# Mutating a helical minibinder against a rhodanese domain

How does a protein cover a greasy patch that is interspersed with negative charges? Burying nonpolar side chains is favorable, but taking water away from a carboxylate is costly unless a polar partner replaces it. Our target, a rhodanese domain-containing protein from Verrucomicrobiales, poses this problem along a helix and nearby loops.

Target sequence: MNAAAQLAVLAAVSLPASGICYRIVGPPDRKITCDPVTLKPHEICFEDVMTRWQGKVLWVDARPRKEWEADGVPGSILWNVDPAEDALKFEADAMERFVDSPTVIVYCGEGNCGLSLQVVEKILKLGVISEVHALHGGVGTLREAGLLKGSSSAP

Starting binder: QDKEEEIKRQIEIIKRIQKHFQKIFKKILKRFKKKGGISKKDVKELKSFAKKFNKVMKKMFKIIFKKIIES

Predicted structure:
Amino acid sequence: MNAAAQLAVLAAVSLPASGICYRIVGPPDRKITCDPVTLKPHEICFEDVMTRWQGKVLWVDARPRKEWEADGVPGSILWNVDPAEDALKFEADAMERFVDSPTVIVYCGEGNCGLSLQVVEKILKLGVISEVHALHGGVGTLREAGLLKGSSSAP
Amino acid sequence: QDKEEEIKRQIEIIKRIQKHFQKIFKKILKRFKKKGGISKKDVKELKSFAKKFNKVMKKMFKIIFKKIIES
Repeated sequence: MNAAAQLAVLAAVSLPASGICYRIVGPPDRKITCDPVTLKPHEICFEDVMTRWQGKVLWVDARPRKEWEADGVPGSILWNVDPAEDALKFEADAMERFVDSPTVIVYCGEGNCGLSLQVVEKILKLGVISEVHALHGGVGTLREAGLLKGSSSAP
Repeated sequence: QDKEEEIKRQIEIIKRIQKHFQKIFKKILKRFKKKGGISKKDVKELKSFAKKFNKVMKKMFKIIFKKIIES
């Protein structure tokens, strides 16, 4: 069996997985749109996150702790502006993840991405991460993409 | 050469993270001064930040040593 035949077999086995991923992400008819021309400073479209880094980023959840615990992106860290939380603890915990020099994408709840921009500014001020963005559409975009904890069973 | 620049860049990142932890410890000590004393809970909090600092520094040195060995 030559190399071309081996590549064809690998492609045939991998195609059904692509179809499954499409159904997990969900249908396109109820979608959050992202126009790159109207993005706020430091904001980024989900499509660009996938194009530039194939989703291999550090997700930072700027929502309340209970929401992050319920369905935050697997592997994400919490960093919000809740006055009941210890900001020094957020900074210290994030440094453990920042040593790997990751691209950082901050997301907030649906309809209030201003909090993610505040967290982006805090992270930029640390001076250790150069690629930091706020996700347009926040957690809603991640839900549509099937990236939230427990969302892989979405219809 | 490019590996030497990458090692220098990683050392700079280590220095910046170490400096940030120094600022964190300064802020924690200011909290203790403002309270006028140190409780058992305050000691536990300080130990928690110190443990995190040690863990982060160990990880960073592991990364830099790996880069040196691979060069």

All structures and binding effects here are computed, not measured, and may be mistaken.

The 71-residue binder meets the site with two helices. Every mutation is in the binder, and residues numbered 86 or higher belong to the target. Each candidate is built from, and compared with, the baseline, the best design so far.

## Q1N, K52A and K55R

Binder Q1 has no steady partner, K52 touches target A92 and forms salt bridges with D93 and E96, and K55 pairs with E96. The candidate is predicted to bind worse. R55 keeps its salt bridge, but neither N1 nor A52 engages the target. Losing the charge pairs at 52 is the likeliest cause.

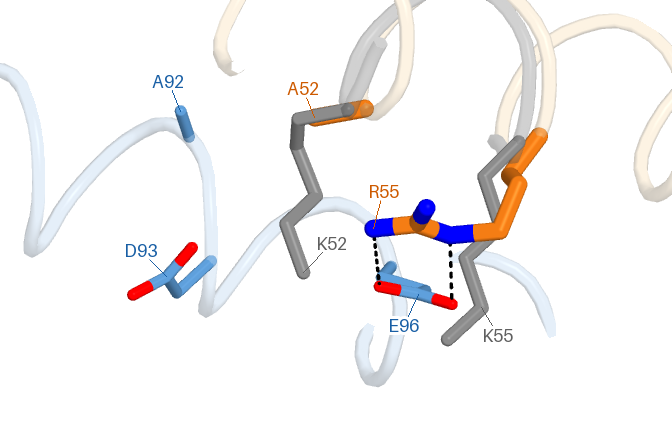
K52A and K55R near target A92, D93 and E96, with old side chains gray, new ones orange and target residues blue. Each close-up shows one of several predicted models, with close polar atoms joined by dashes; the text counts only contacts that most of the models share.

## R16N, K55V and V56A

R16 hydrogen-bonds to the target's G127 backbone, K55 pairs with E96, and V56 rests against M95 and E96. These mutations are predicted to destabilize the complex greatly. N16 keeps the hydrogen bond, but E96 loses its salt bridges to positions 52 and 55, and A56 only grazes the target. Both charge pairing and packing probably suffer.

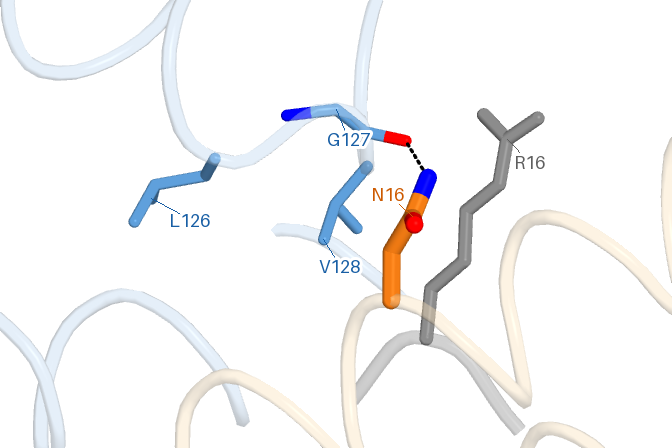
R16N beside target L126, G127 and V128.

## H20L, I24R and V56Y

H20 touches target M95 and hydrogen-bonds to the L126 backbone, I24 covers L88 and A92, and V56 meets M95 and E96. Predicted binding is far worse. The binder cannot be placed reliably, so its new contacts are unknown. Crowding by the larger arginine and tyrosine is one possibility.

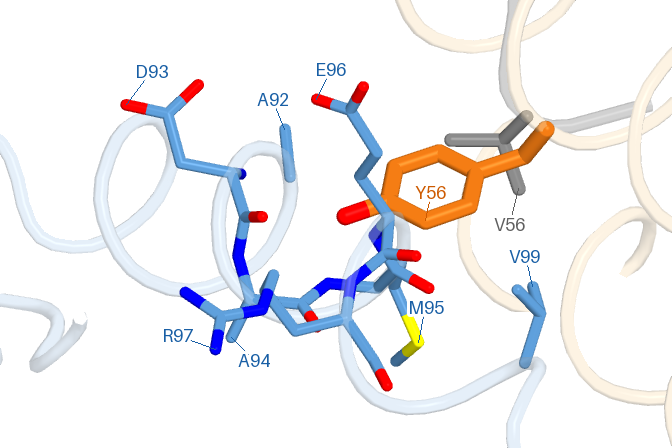
V56Y laid onto the baseline pose, near target A92, M95, E96 and V99.

## K27R, K55R and M60V

K27 lies against target L88, K55 pairs with E96, and M60 touches V99. This combination is predicted to bind much worse. R55 and V60 keep those partners, while R27 pairs with D86 and R31 stops doing so. R16 also loses its bond to G127. The shorter, branched valine may alter how the helices sit, though this candidate cannot separate the effects.

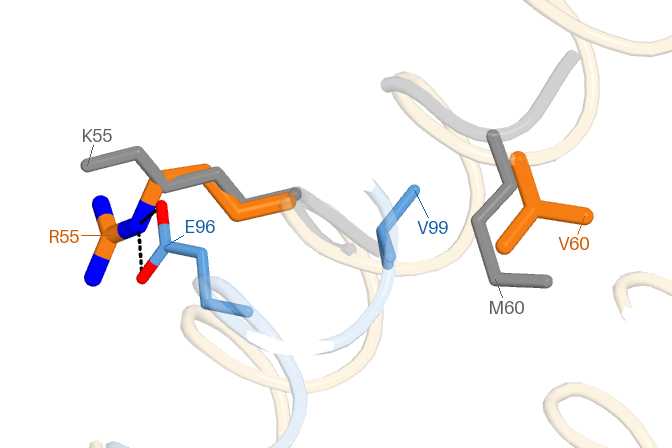
K55R and M60V with target E96 and V99.

## R16M, F21M and R31D

R16 bonds to the target's G127 backbone, F21 covers A92 and M95, and R31 pairs with D86 and touches L88. A large destabilization is predicted. M16 cannot donate the hydrogen bond, M21 reaches only M95, and D31 has no steady partner. Its negative charge may also repel D86.

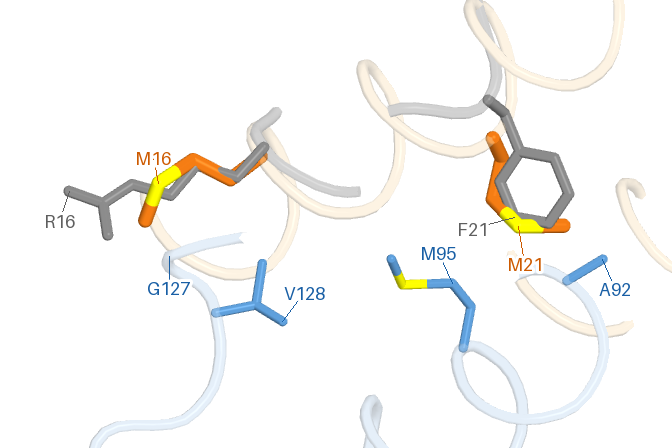
R16M and F21M with target A92, M95, G127 and V128.

## K27Q, F49W and K55F

K27 touches target L88, F49 sits against L88, K89 and A92, and K55 pairs with E96. The candidate is predicted to bind far worse. No dependable arrangement of the complex emerges. Removing positive charge beside an acidic surface could contribute, as could tryptophan's bulk.

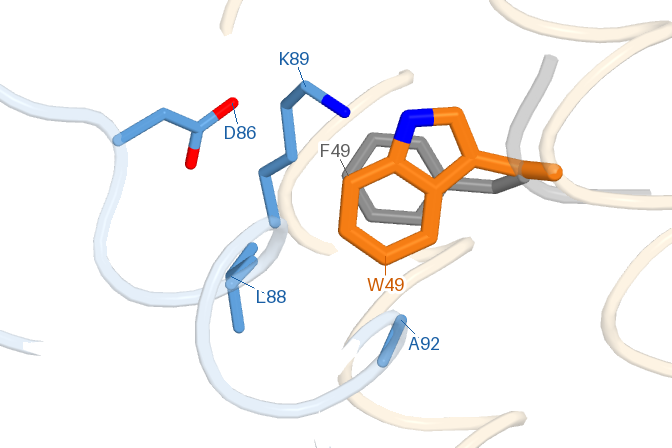
F49W near target D86, L88, K89 and A92.

## R16H

Only R16 changes, the residue that hydrogen-bonds to the target's G127 backbone. Histidine is predicted to destabilize the complex strongly. It merely brushes L126, G127 and V128, and binder R31 loses contact with L88. Arginine's reach and its guanidinium donors probably suit this stretch of backbone better than a short ring does.

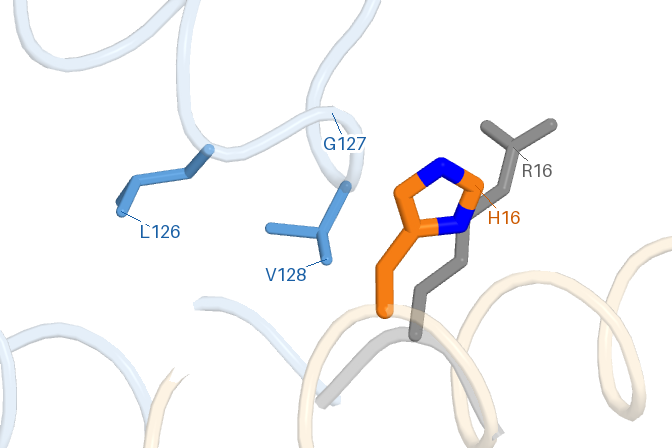
R16H beside target L126, G127 and V128.

## V56T

V56, which contacts target M95 and E96, becomes threonine. This candidate is predicted to bind better and becomes the baseline. T56 retains only E96, binder Q10 gains a hydrogen bond to the V99 backbone, and I17 loses V128. Threonine has valine's shape with a hydroxyl replacing a methyl, which may suit the acidic neighbor, although no hydrogen bond from T56 to the target appears.

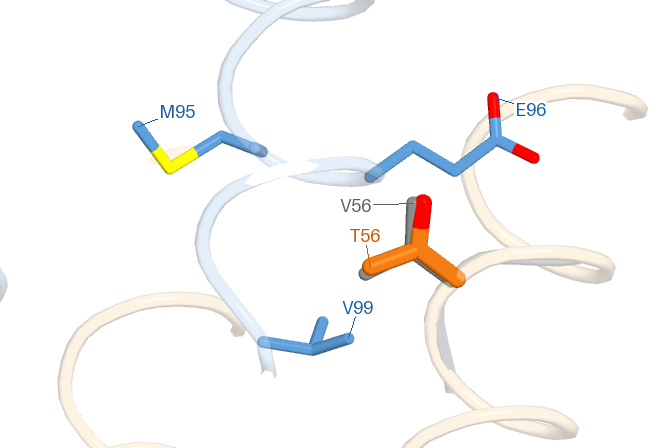
V56T with target M95, E96 and V99.

## I13L, K27R and K55R

I13 skims target S101 and V128, K27 touches L88, and K55 pairs with E96. Together the mutations are predicted to stabilize the complex, and all three join T56 in the baseline.

L13 settles against V99 and S101, R27 adds a salt bridge to E91, and R55 keeps E96. Elsewhere, I17 gains F98 and V128, H20 bonds to E91, and R16 trades the G127 backbone for that of V128, while I24 leaves L88 and K52 leaves A92. Better packing near V99 and polar partners for E91 plausibly outweigh the losses, but no single mutation can take the credit.

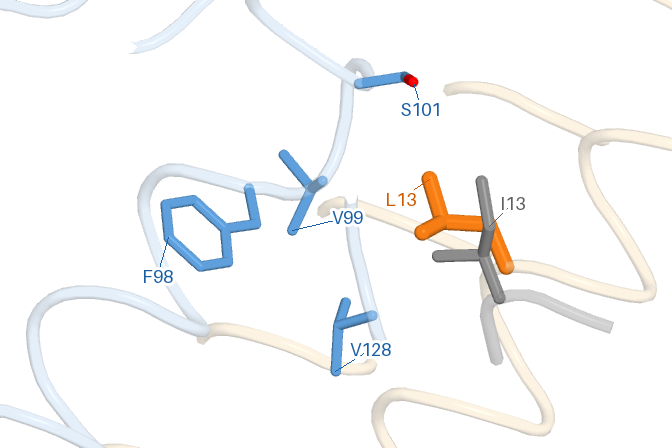
I13L among target F98, V99, S101 and V128.

## R9K, R16K and I63K

R9 has no steady partner, R16 touches target V128 and bonds to its backbone, and I63 rests on V99. The prediction is worse binding. K16 keeps the contact without the hydrogen bond. K63 bonds to the V99 backbone, but Q10 no longer does, so the new bond may compensate for little.

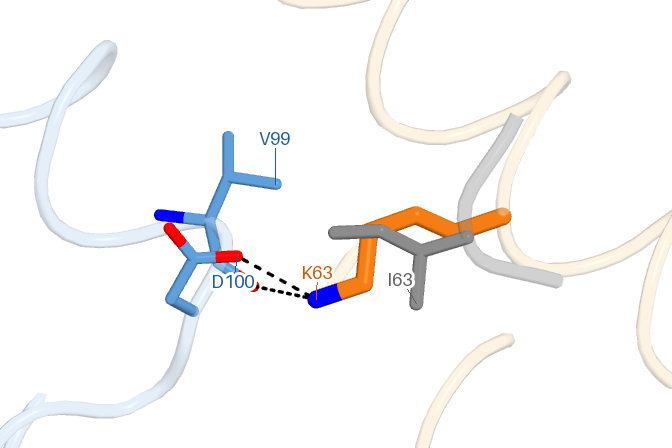
I63K beside target V99 and D100.

## R31T, T56D and M60Y

R31 pairs with target D86, T56 touches E96, and M60 touches V99. These changes are predicted to destabilize the complex severely. The binder's position is too uncertain to read contacts from. Chemically, threonine cannot keep the salt bridge, aspartate may repel E96, and tyrosine may crowd V99.

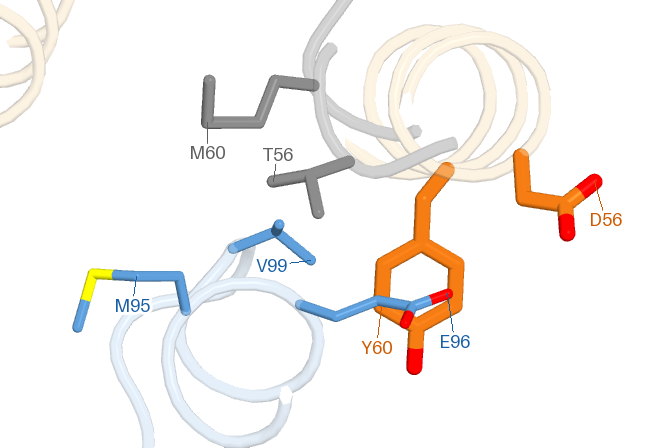
T56D and M60Y laid onto the baseline pose, with target M95, E96 and V99.

## F49G, K52Y and I63W

F49 covers target L88, K89 and A92, K52 pairs with D93, and I63 meets V99. Much worse binding is predicted, with no trustworthy placement of the binder. Glycine removes a broad nonpolar surface and tends to weaken helices, while tyrosine removes a charge. Either could matter, as could the bulk of W63.

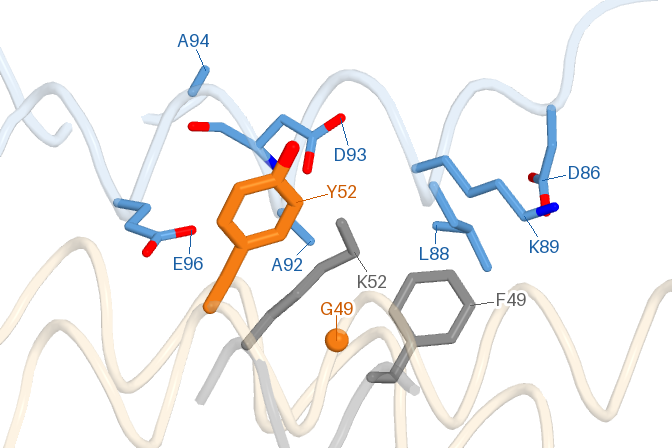
K52Y and F49G laid onto the baseline pose, near target L88, K89, A92 and D93.

## R16Q, R27E and I63V

R16 bonds to the target's V128 backbone, R27 touches L88 and pairs with E91, and I63 contacts V99. The candidate is predicted to bind far worse. Q16 and V63 make only glancing contact, and E27 keeps L88 without the salt bridge. Shorter reach and reversed charge are both plausible causes.

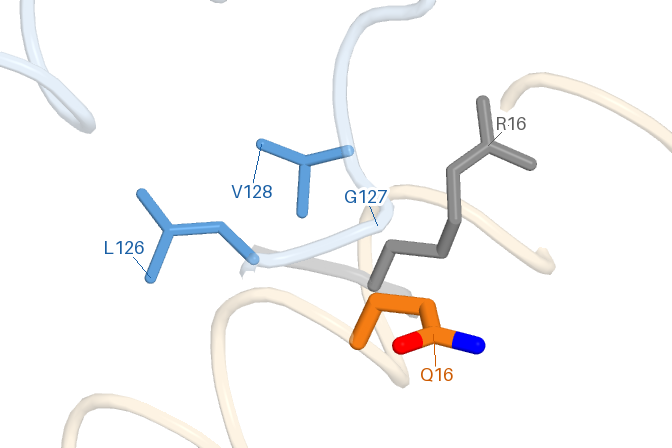
R16Q beside target L126, G127 and V128.

## L13I, R27E and R31K

L13 touches target V99 and S101, while R27 and R31 pair with E91 and D86, respectively. The set is predicted to destabilize the complex greatly. I13 meets V128 instead, and both salt bridges disappear. K31 is still positive yet finds no steady partner, which suggests that arginine's geometry matters too.

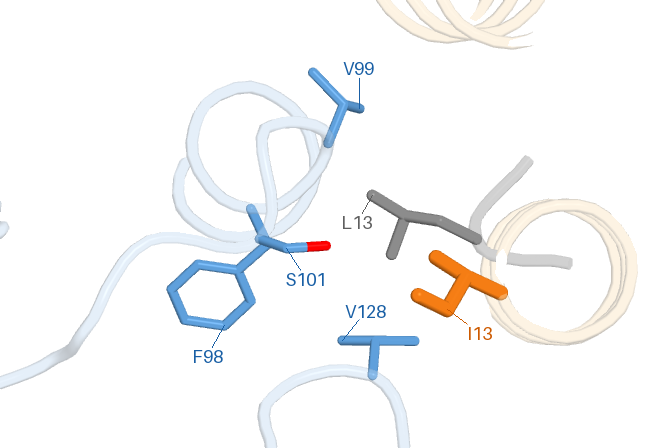
L13I among target F98, V99, S101 and V128.

## H20Y, K52L and I63N

H20 bonds to target E91 and touches M95 and L126, K52 pairs with D93, and I63 contacts V99. Binding is predicted to be much worse. Y20 keeps histidine's partners and adds A92, but L52 lies against D93 and E96 with no balancing charge, and N63 scarcely reaches V99. Broader contact at one position apparently need not offset poorer chemistry elsewhere.

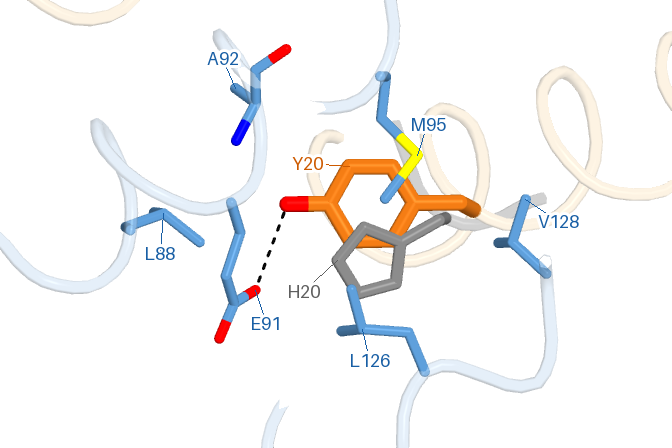
H20Y among target E91, A92, M95 and L126.

## R16F

R16, which lies against target V128 and bonds to its backbone, becomes phenylalanine. This mutation alone is predicted to destabilize the complex strongly. The binder shifts, and F16 meets E91, M95 and L126. The ring cannot donate a hydrogen bond, and its new packing seems a poor substitute.

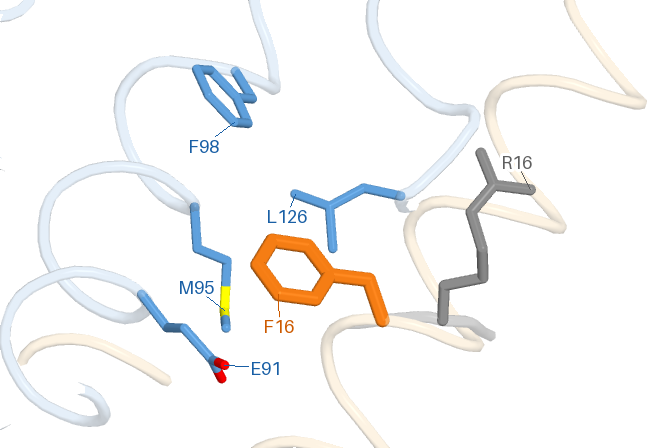
R16F with the old binder laid onto the new pose, near target E91, M95, F98 and L126.

## F21L, R31F and F49Y

F21 covers target A92 and M95, R31 pairs with D86, and F49 touches L88, K89 and A92. The prediction is far worse binding. L21 loses A92, F31 has no steady partner, and Y49 gives up L88 while hydrogen-bonding to D86. That neutral bond probably cannot repay the lost salt bridge and packing.

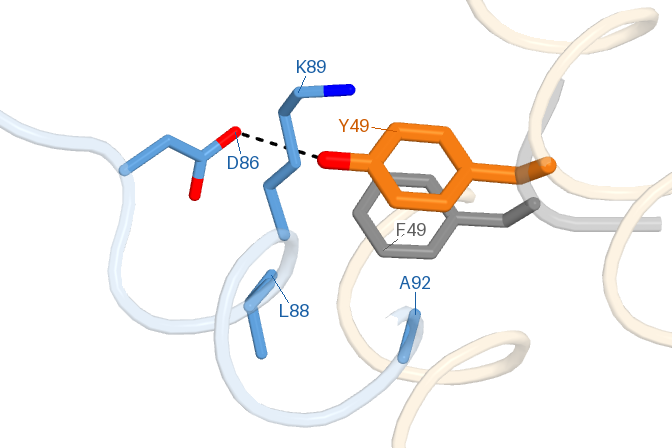
F49Y near target D86, L88, K89 and A92.

## M60V

M60, in contact with target V99, now changes on its own. With valine, the binder is predicted to bind much worse. V60 still touches V99, but the pose shifts: R9 gains hydrogen bonds, while L13 loses S101, R16 its packing against V128, and I17 its contact with F98. Methionine's length and flexibility may preserve the spacing these residues need. This mutation may also explain the earlier result for K27R, K55R and M60V.

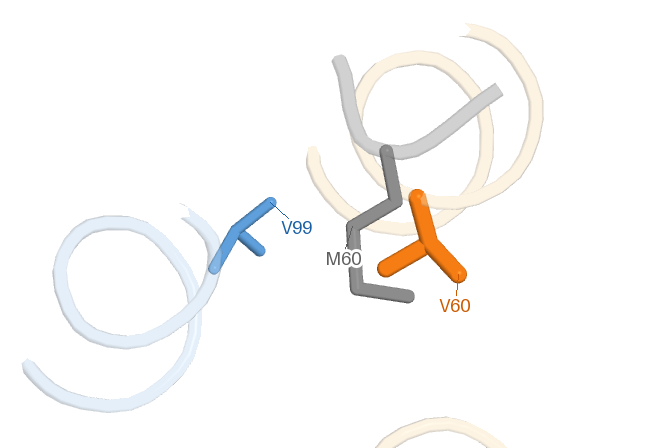
M60V beside target V99.

## Q10E, I17V and F21L

Q10 bonds to the target's V99 backbone, I17 touches M95, F98, V99 and V128, and F21 covers A92 and M95. The mutations are predicted to destabilize the complex greatly. E10 lacks an amide donor and loses the bond, V17 loses F98 and V128, and L21 loses A92. The smaller side chains probably leave the nonpolar patch underfilled.

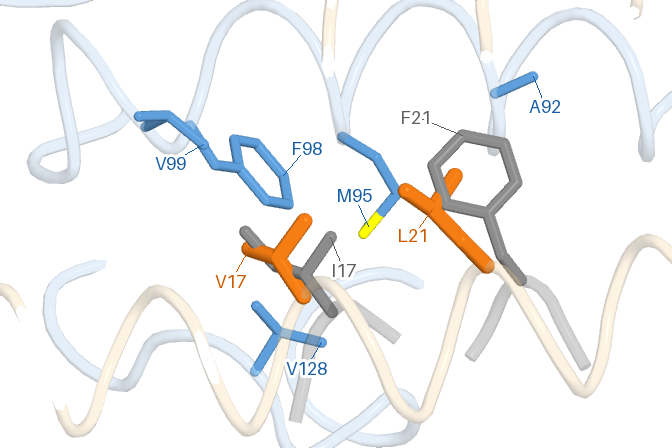
I17V and F21L with target A92, M95, F98, V99 and V128.

## The design with I13L, K27R, K55R and V56T

The best design overall carries these four mutations. It is predicted to bind far better than the starting binder, and its interface is modelled with confidence.

Final sequence: QDKEEEIKRQIELIKRIQKHFQKIFKRILKRFKKKGGISKKDVKELKSFAKKFNRTMKKMFKIIFKKIIES

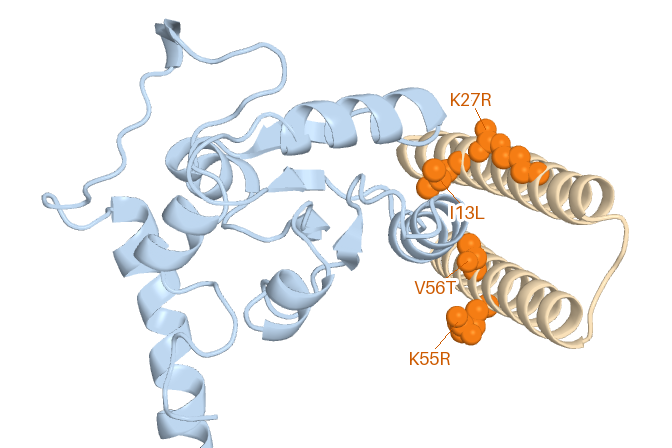
The whole final complex, with the target pale blue, the binder pale orange and the side chains changed by I13L, K27R, K55R and V56T as orange spheres.

## What this target wants from a binder

The predictions favor a closely fitted nonpolar center. Binder F21, I24 and F49 cover the target helix around A92, while L13, I17, M60 and I63 surround V99. A single mutation supports methionine over valine at 60, whereas evidence for the others comes from combined changes. At 56, threonine is favored over valine, and candidates with alanine, tyrosine or aspartate there fare poorly.

Around this center, the predictions favor positive side chains facing the target's acids: R31 with D86, R27 with E91, K52 with D93, and R55 and K59 with E96. They also favor hydrogen-bond donors, with Q10 and R16 reaching target backbone and H20 meeting E91. Every candidate that replaces R16 is predicted to bind worse, including those that change nothing else.

The changes to avoid, according to these predictions, are removing or reversing the paired positive charges, trimming the nonpolar side chains, and introducing bulky rings at the interface. A new contact is worth judging by what it displaces elsewhere.